Mutating a minibinder against a GYD domain-containing protein

The target is a GYD domain-containing protein from Trebonia sp., possibly one domain of it: MSTYLYHLVQTPATLAKLIAAPEDRRQTIEPIYKAVGGSVLGFWYGVGGTDVYVLGDLPDDVVATALATRVTSSGAFSSVTTTKLLTVADMLTALGGSAATAAYRAPGEPA

The starting binder is: SKSKEEKEKELEEMMKILLDKSDEEAQAWYKKTMAEIKEAYKDSKDEEGRIEMLSDMINLVIFMIDLVLEKQKRANQ

Predicted structure:
Amino acid sequence: MSTYLYHLVQTPATLAKLIAAPEDRRQTIEPIYKAVGGSVLGFWYGVGGTDVYVLGDLPDDVVATALATRVTSSGAFSSVTTTKLLTVADMLTALGGSAATAAYRAPGEPA
Amino acid sequence: SKSKEEKEKELEEMMKILLDKSDEEAQAWYKKTMAEIKEAYKDSKDEEGRIEMLSDMINLVIFMIDLVLEKQKRANQ
């Protein structure tokens, strides 16, 4: 189980359809998440209504990618971006590993 | 091994069955089928076997999405 943020950009055609027949898109997507073993944590629109943000839990990267590709294939969105998120605990674990590799020098960092 | 066309036909027939089942029954079938896909390829170490497993997993997830969408469409008629 991991947490993913989707950023979706609606096409003008999708917006025209939603203006003509408004619908609660969170109610549409929640059963899809549940059916594949996930859950929706949040659903937002960017101000202006073109951008959609969906935060949720999904079993793994393959399920998250299958959901993203199926959504992309609908033609309703001009862009679908998937971001896999780390918890604070994950980040603290990663920072502990970076301390163990202290020999690494960042590009452009002085000797 | 089943052809891509045979796999597609099996999912089409399963769609008809699962449209008349509860969400819980469909999810149980999904979990079982996903586990069977992973078991069928557990010993595959070549790239072709790994690609085929990923394809089967992705197609199963897409099938579940389409099942939910179809159930929603019918509920709105």
């Amino acid at each position: 189980m991991s947490t993913y943020l989707y950023h979706l950009v609606q096409t003008p055609a999708t917006l025209a359809k939603l203006i003509a027949a408004p619908e609660d898109r969170r109610q549409t997507i929640e059963p899809i998440y549940k059916a594949v073993g996930g859950s929706v944590l949040g659903f937002w629109y960017g101000v202006g209504g073109t951008d959609v943000y969906v935060l949720g839990d999904l079993p793994d990267d393959v399920v998250a990618t299958a959901l993203a590709t199926r959504v992309t294939s609908s033609g309703a969105f001009s862009s679908v971006t998937t971001t896999k998120l780390l918890t604070v605990a994950d980040m603290l674990t990663a920072l502990g590993g970076s301390a163990a590799t202290a020999a690494y020098r960042a590009p452009g960092e002085p000797a | 091994s089943k052809s891509k066309e045979e796999k597609e036909k099996e999912l089409e027939e399963m769609m008809k069955i699962l449209l008349d089942k509860s969400d819980e029954e469909a999810q149980a079938w999904y979990k079982k089928t996903m586990a069977e896909i992973k078991e069928a390829y557990k010993d595959s170490k070549d790239e072709e076997g790994r690609i085929e497993m990923l394809s089967d997993m992705i197609n199963l997830v897409i099938f579940m999405i389409d099942l939910v969408l179809e159930k929603q469409k019918r509920a709105n008629q």

All structures and outcomes here are computed rather than measured, with each effect judged by comparing predicted interfaces.

What happens when the binder takes Val61→Leu and Ile62→Leu? By the model, this candidate is much less likely to bind than the starting design, which remains the baseline. In the binder's third helix, Val61 rests against target Val63 and Ala66, and Ile62 against target Arg70. With two leucines, the model cannot place the binder reliably. Both mutations preserve hydrophobicity, so shape may be the problem, though neither can be blamed alone.

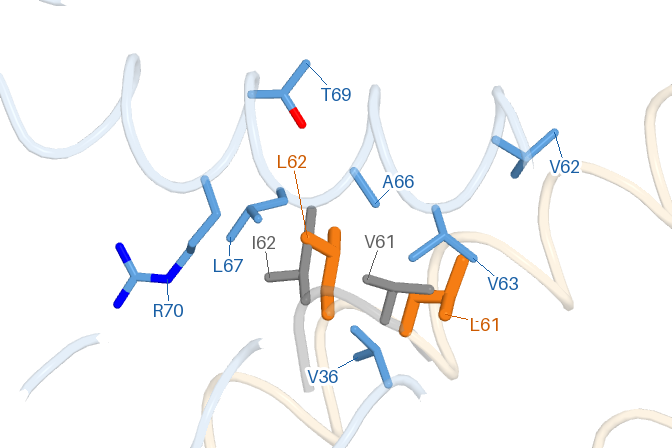
Val61→Leu and Ile62→Leu near target Val63, Ala66 and Arg70, with old side chains gray, new ones orange and target residues blue. The close-ups each come from a single predicted structure, whose polar contacts are dashed; the description keeps to bonds found in a majority of the models.

How do Tyr30→Lys and Val61→Met fare together? Binding becomes far less likely in the model. Tyr30, in the binder's second helix, normally covers target Val36, while Val61 meets target Val63 and Ala66. The candidate has no dependable bound position. A charge beside a nonpolar patch could be responsible, as could the longer, more flexible methionine.

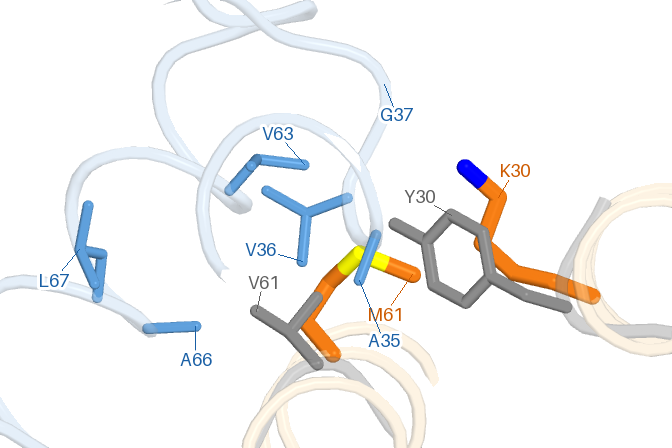
Tyr30→Lys and Val61→Met near target Val36, Val63 and Ala66.

What about Asp66→Glu with Val68→Ser? The predicted chance of binding drops sharply. In the baseline, binder Asp66 forms a salt bridge with target Arg70, and binder Val68 lies against target Pro31 and Ile32. The new complex is too uncertain to read contacts from. Glutamate keeps the charge but shifts its reach, and serine gives up nonpolar surface, so either might matter.

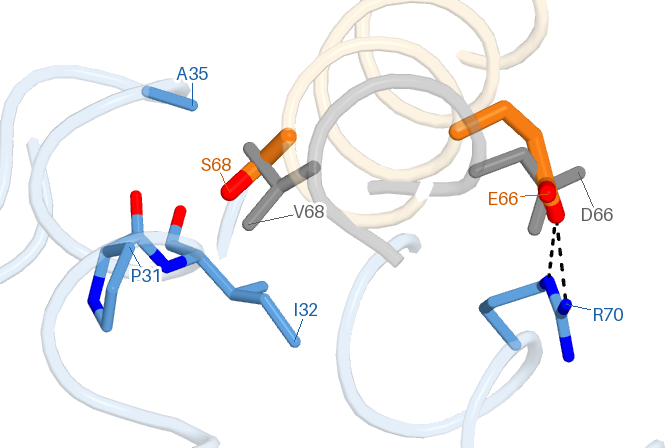
Asp66→Glu and Val68→Ser with target Pro31, Ile32 and Arg70.

What does Met64→Lys do? It makes the binder less likely to bind, by the model. Met64, in the third helix, touches target Ala35. Lysine reaches both Ala35 and Val36, and binder Gln27 gains a hydrogen bond to the backbone of target Ala35. The added contacts do not explain the loss, but holding a charge against nonpolar residues may be costly.

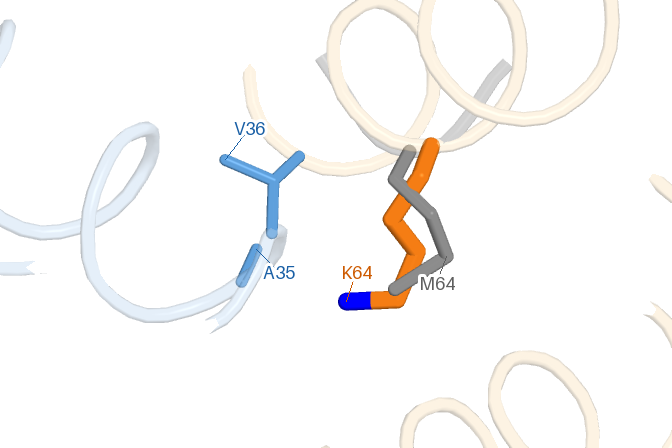
Met64→Lys beside target Ala35 and Val36.

How does the binder respond to Ile62→Tyr and Ile65→Ser? The model finds it more likely to bind, and this candidate becomes the baseline. Where Ile62 met only target Arg70, tyrosine lies against Ala66 and Arg70 and hydrogen bonds to target Thr69. Ile65 sat against target Ile32, Leu67 and Arg70, whereas serine only grazes Ile32 and Arg70. Meanwhile binder Val61 picks up target Leu67, and Met64 picks up target Val36. The ring may add a useful anchor while the small serine lets the helix settle closer, but the two effects are not separated here.

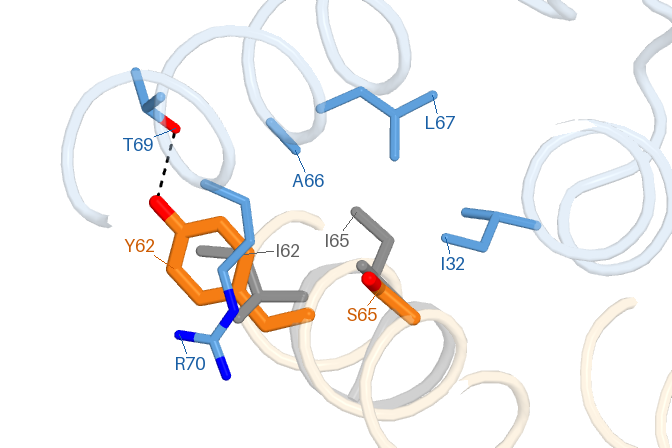
Ile62→Tyr and Ile65→Ser among target Ile32, Ala66, Leu67, Thr69 and Arg70.

What follows from Lys38→Glu and Leu54→Ala? This pair lowers the modelled likelihood of binding and is dropped. In the new baseline, second-helix Lys38 forms a salt bridge with Asp60 in a target loop, and third-helix Leu54 touches target Val62. Neither replacement keeps a consistent contact. Glutamate may be repelled by the aspartate, and alanine is probably too short to reach the valine.

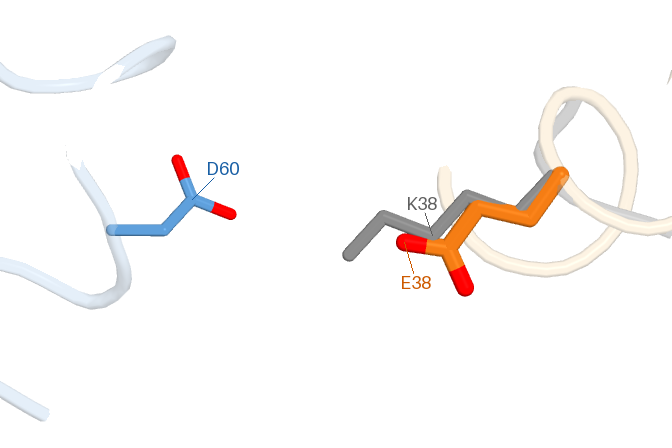
Lys38→Glu, one of the two mutations, with target Asp60.

How does Val61→Tyr compare with the baseline? By the model, it is less likely to bind. Binder Val61 contacts target Val63, Ala66 and Leu67. Tyrosine keeps the last two and reaches target Ile32 and Val36, but leaves Val63. The site can evidently hold a ring, yet compact valine seems to fit it better.

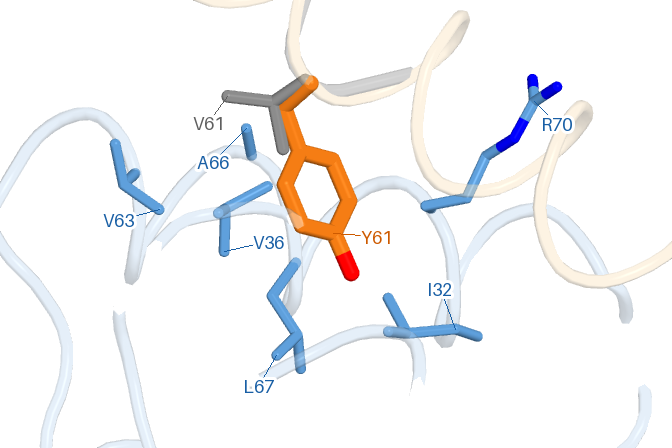
Val61→Tyr among target Ile32, Val36, Val63, Ala66 and Leu67.

What comes of Met57→Val and Gln72→His? The candidate is much less likely to bind, according to the model. Valine still touches target Val62, as binder Met57 did. Gln72, late in the third helix, hydrogen bonds to the backbone of target Thr28, but histidine hardly meets that residue. The salt bridge from binder Lys38 to target Asp60 also disappears. Losing both polar links may explain the drop, though each mutation's share is unknown.

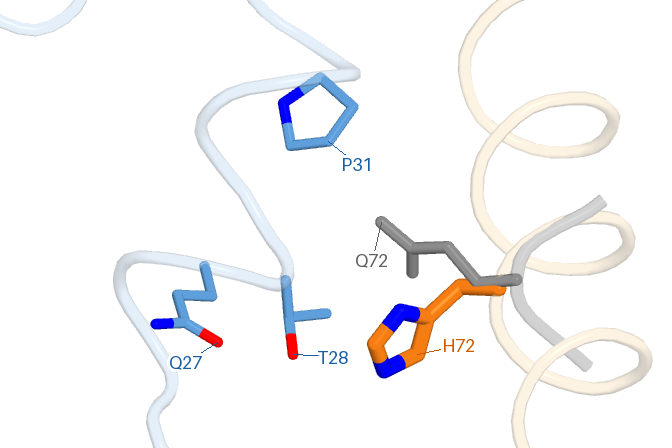
Gln72→His, one of the two mutations, near target Gln27, Thr28 and Pro31.

And Gln27→Met with Asp66→Leu? Predicted binding becomes far less likely. Binder Gln27, in the second helix, hydrogen bonds to the backbone of target Lys34, and binder Asp66 pairs with target Arg70. The model finds no convincing placement for this candidate. The nonpolar replacements cannot reproduce those interactions, which may help set the binder's orientation.

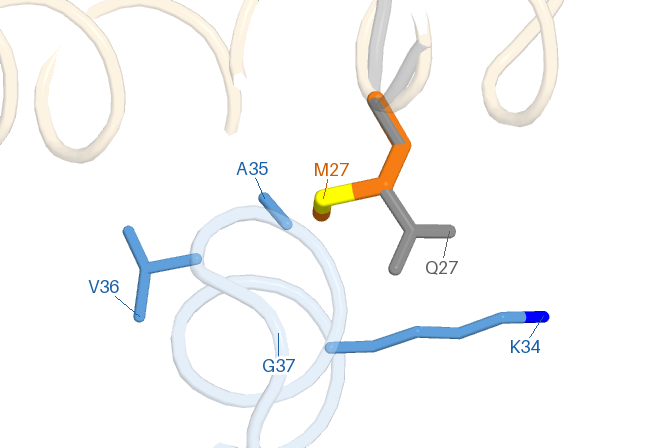
Gln27→Met near target Lys34, Ala35, Val36 and Gly37, with the variant laid onto the earlier design's pose.

What is the effect of Leu54→Glu? Binding is more likely by the model, so the mutation joins Tyr62 and Ser65 in the baseline. Glutamate touches target Val62 just as leucine did. Binder Ile58 now also reaches that valine, and binder Val61 gains target Val36. No new salt bridge appears. Perhaps glutamate's carbon chain preserves the contact while its charged tip faces water, letting neighbouring residues seat better.

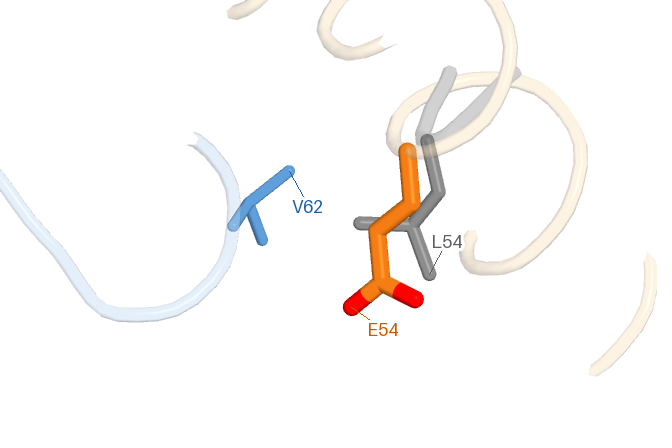
Leu54→Glu beside target Val62.

Where does Tyr30→Leu leave the binder? It is much less likely to bind in the model. Tyr30 covers target Val36, and with leucine there the whole bound arrangement becomes uncertain. Since this is a lone mutation, hydrophobicity is apparently not enough. The broad ring may be needed to cover the target or to brace the binder's own helices.

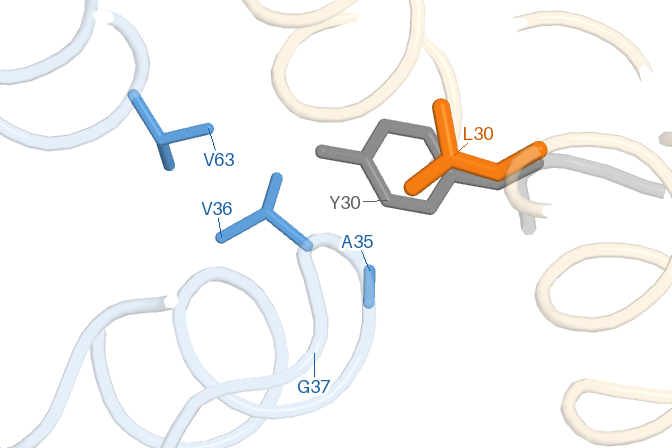
Tyr30→Leu near target Ala35, Val36, Gly37 and Val63.

What does Gln72→Ser change? The modelled chance of binding falls. Binder Gln72 both rests on target Thr28 and hydrogen bonds to its backbone. Serine makes no lasting target contact, and binder Val61 loses target Val36. Although polar, serine is probably too short to span the gap.

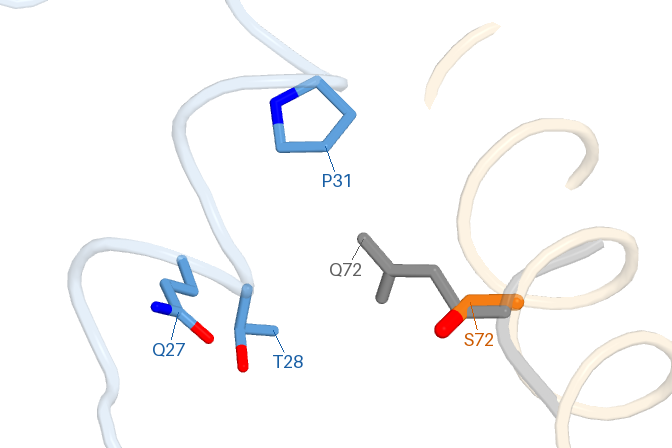
Gln72→Ser near target Gln27, Thr28 and Pro31.

How does Tyr62→Val turn out? The model rates it less likely to bind. Valine retains target Arg70 but gives up tyrosine's contact with target Ala66 and its hydrogen bond to Thr69. Binder Val61 again loses target Val36. With Ser65 unchanged, this suggests that the tyrosine contributes in its own right, through its reach and its hydroxyl.

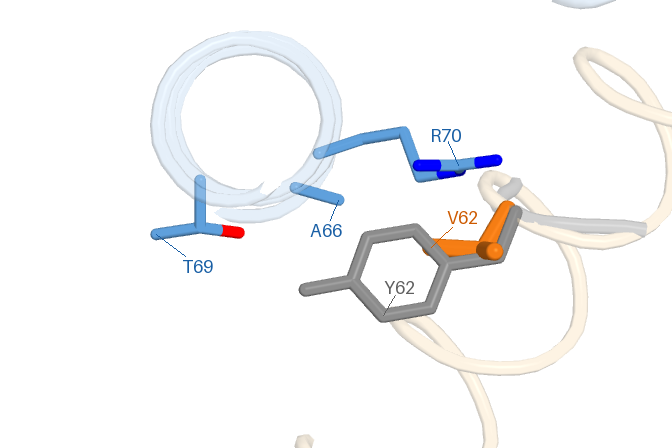
Tyr62→Val with target Ala66, Thr69 and Arg70.

What happens with Gln72→Val? It too leaves the binder less likely to bind, by the model. Both the hydrogen bond and the packing that binder Gln72 made with target Thr28 vanish, and nothing steady replaces them. Valine is short and has no side-chain hydrogen bond donor, which probably accounts for the loss.

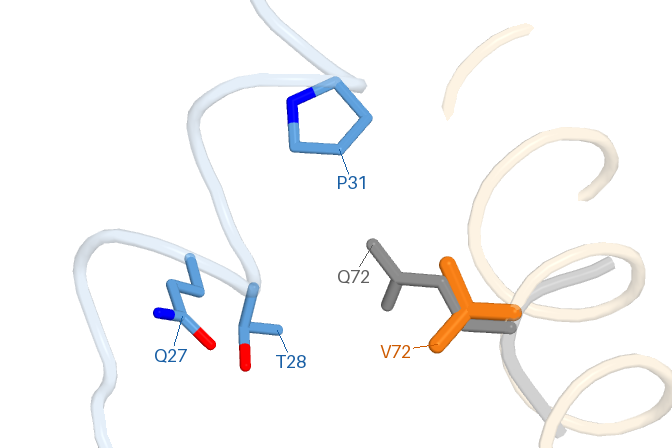
Gln72→Val near target Gln27, Thr28 and Pro31.

What do Val61→Pro and Asp66→Tyr do together? They make binding far less likely in the model. Binder Val61 by now touches target Val36, Val63, Ala66 and Leu67, and binder Asp66 still pairs with target Arg70. The candidate yields no trustworthy complex. Proline tends to disrupt a helix and tyrosine removes the negative charge, so either could be the cause.

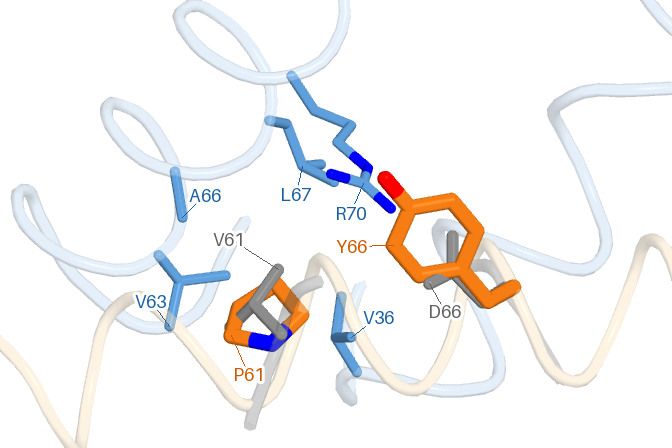
Val61→Pro and Asp66→Tyr near target Val36, Val63, Ala66, Leu67 and Arg70, with the variant laid onto the earlier design's pose.

What does Gln72→His do on its own? By the model, the candidate is less likely to bind. Histidine only brushes target Thr28, where binder Gln72 packed and reached the backbone. Its rigid ring presumably cannot put a donor in the same place. The drop is smaller than with Met57→Val alongside, hinting that methionine matters too, although the baselines differ.

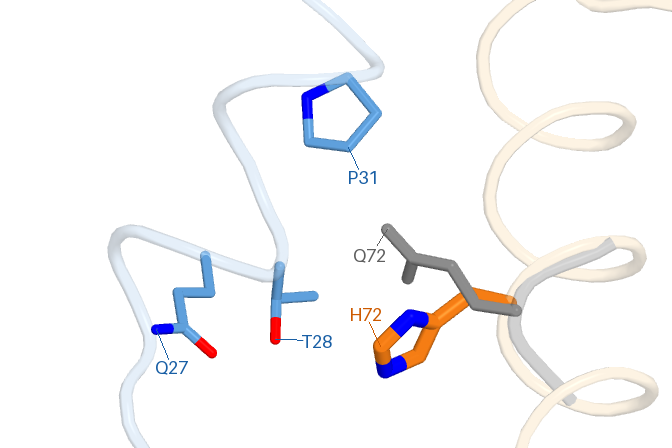
Gln72→His near target Gln27, Thr28 and Pro31.

Which design comes out best? It is the baseline carrying Leu54→Glu, Ile62→Tyr and Ile65→Ser. The model is confident of its interface and finds it much more likely to bind than the starting design.

Its sequence is: SKSKEEKEKELEEMMKILLDKSDEEAQAWYKKTMAEIKEAYKDSKDEEGRIEMESDMINLVYFMSDLVLEKQKRANQ

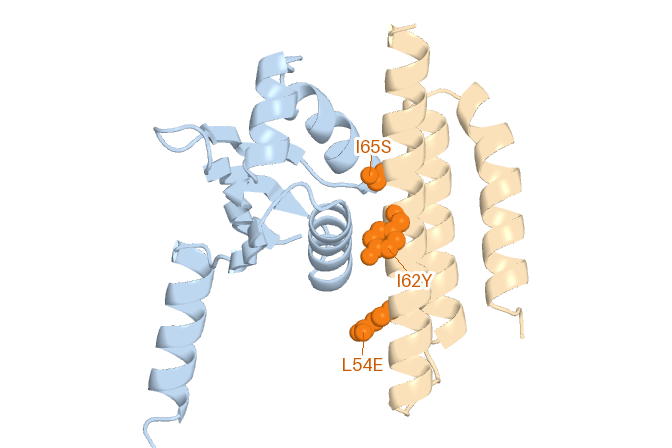
The final complex, with the target pale blue, the binder pale orange and side chains that differ from the start as orange spheres.

What does this target want from a binder? The predictions favor a nonpolar core against its helices. Compact binder Val61 sits among target Val36, Val63, Ala66 and Leu67, with aromatic Tyr30 and uncharged Met64 also covering Val36. Binder Met57 and Ile58 meet target Val62, and Val68 and Leu69 meet target Ile32, though these four were not tested singly.

Around that core, the predictions favor polar groups with the right reach: binder Tyr62 for target Thr69, Gln72 for the Thr28 backbone, and Glu54 beside target Val62. Small Ser65 works alongside Tyr62. Binder Gln27 at the target Lys34 backbone and Asp66 at target Arg70 seem worth keeping, although both were changed only in pairs. The model disfavors bulk at binder position 61, lysine at 64, losing the ring at 30 or 62, and short or rigid side chains at 72.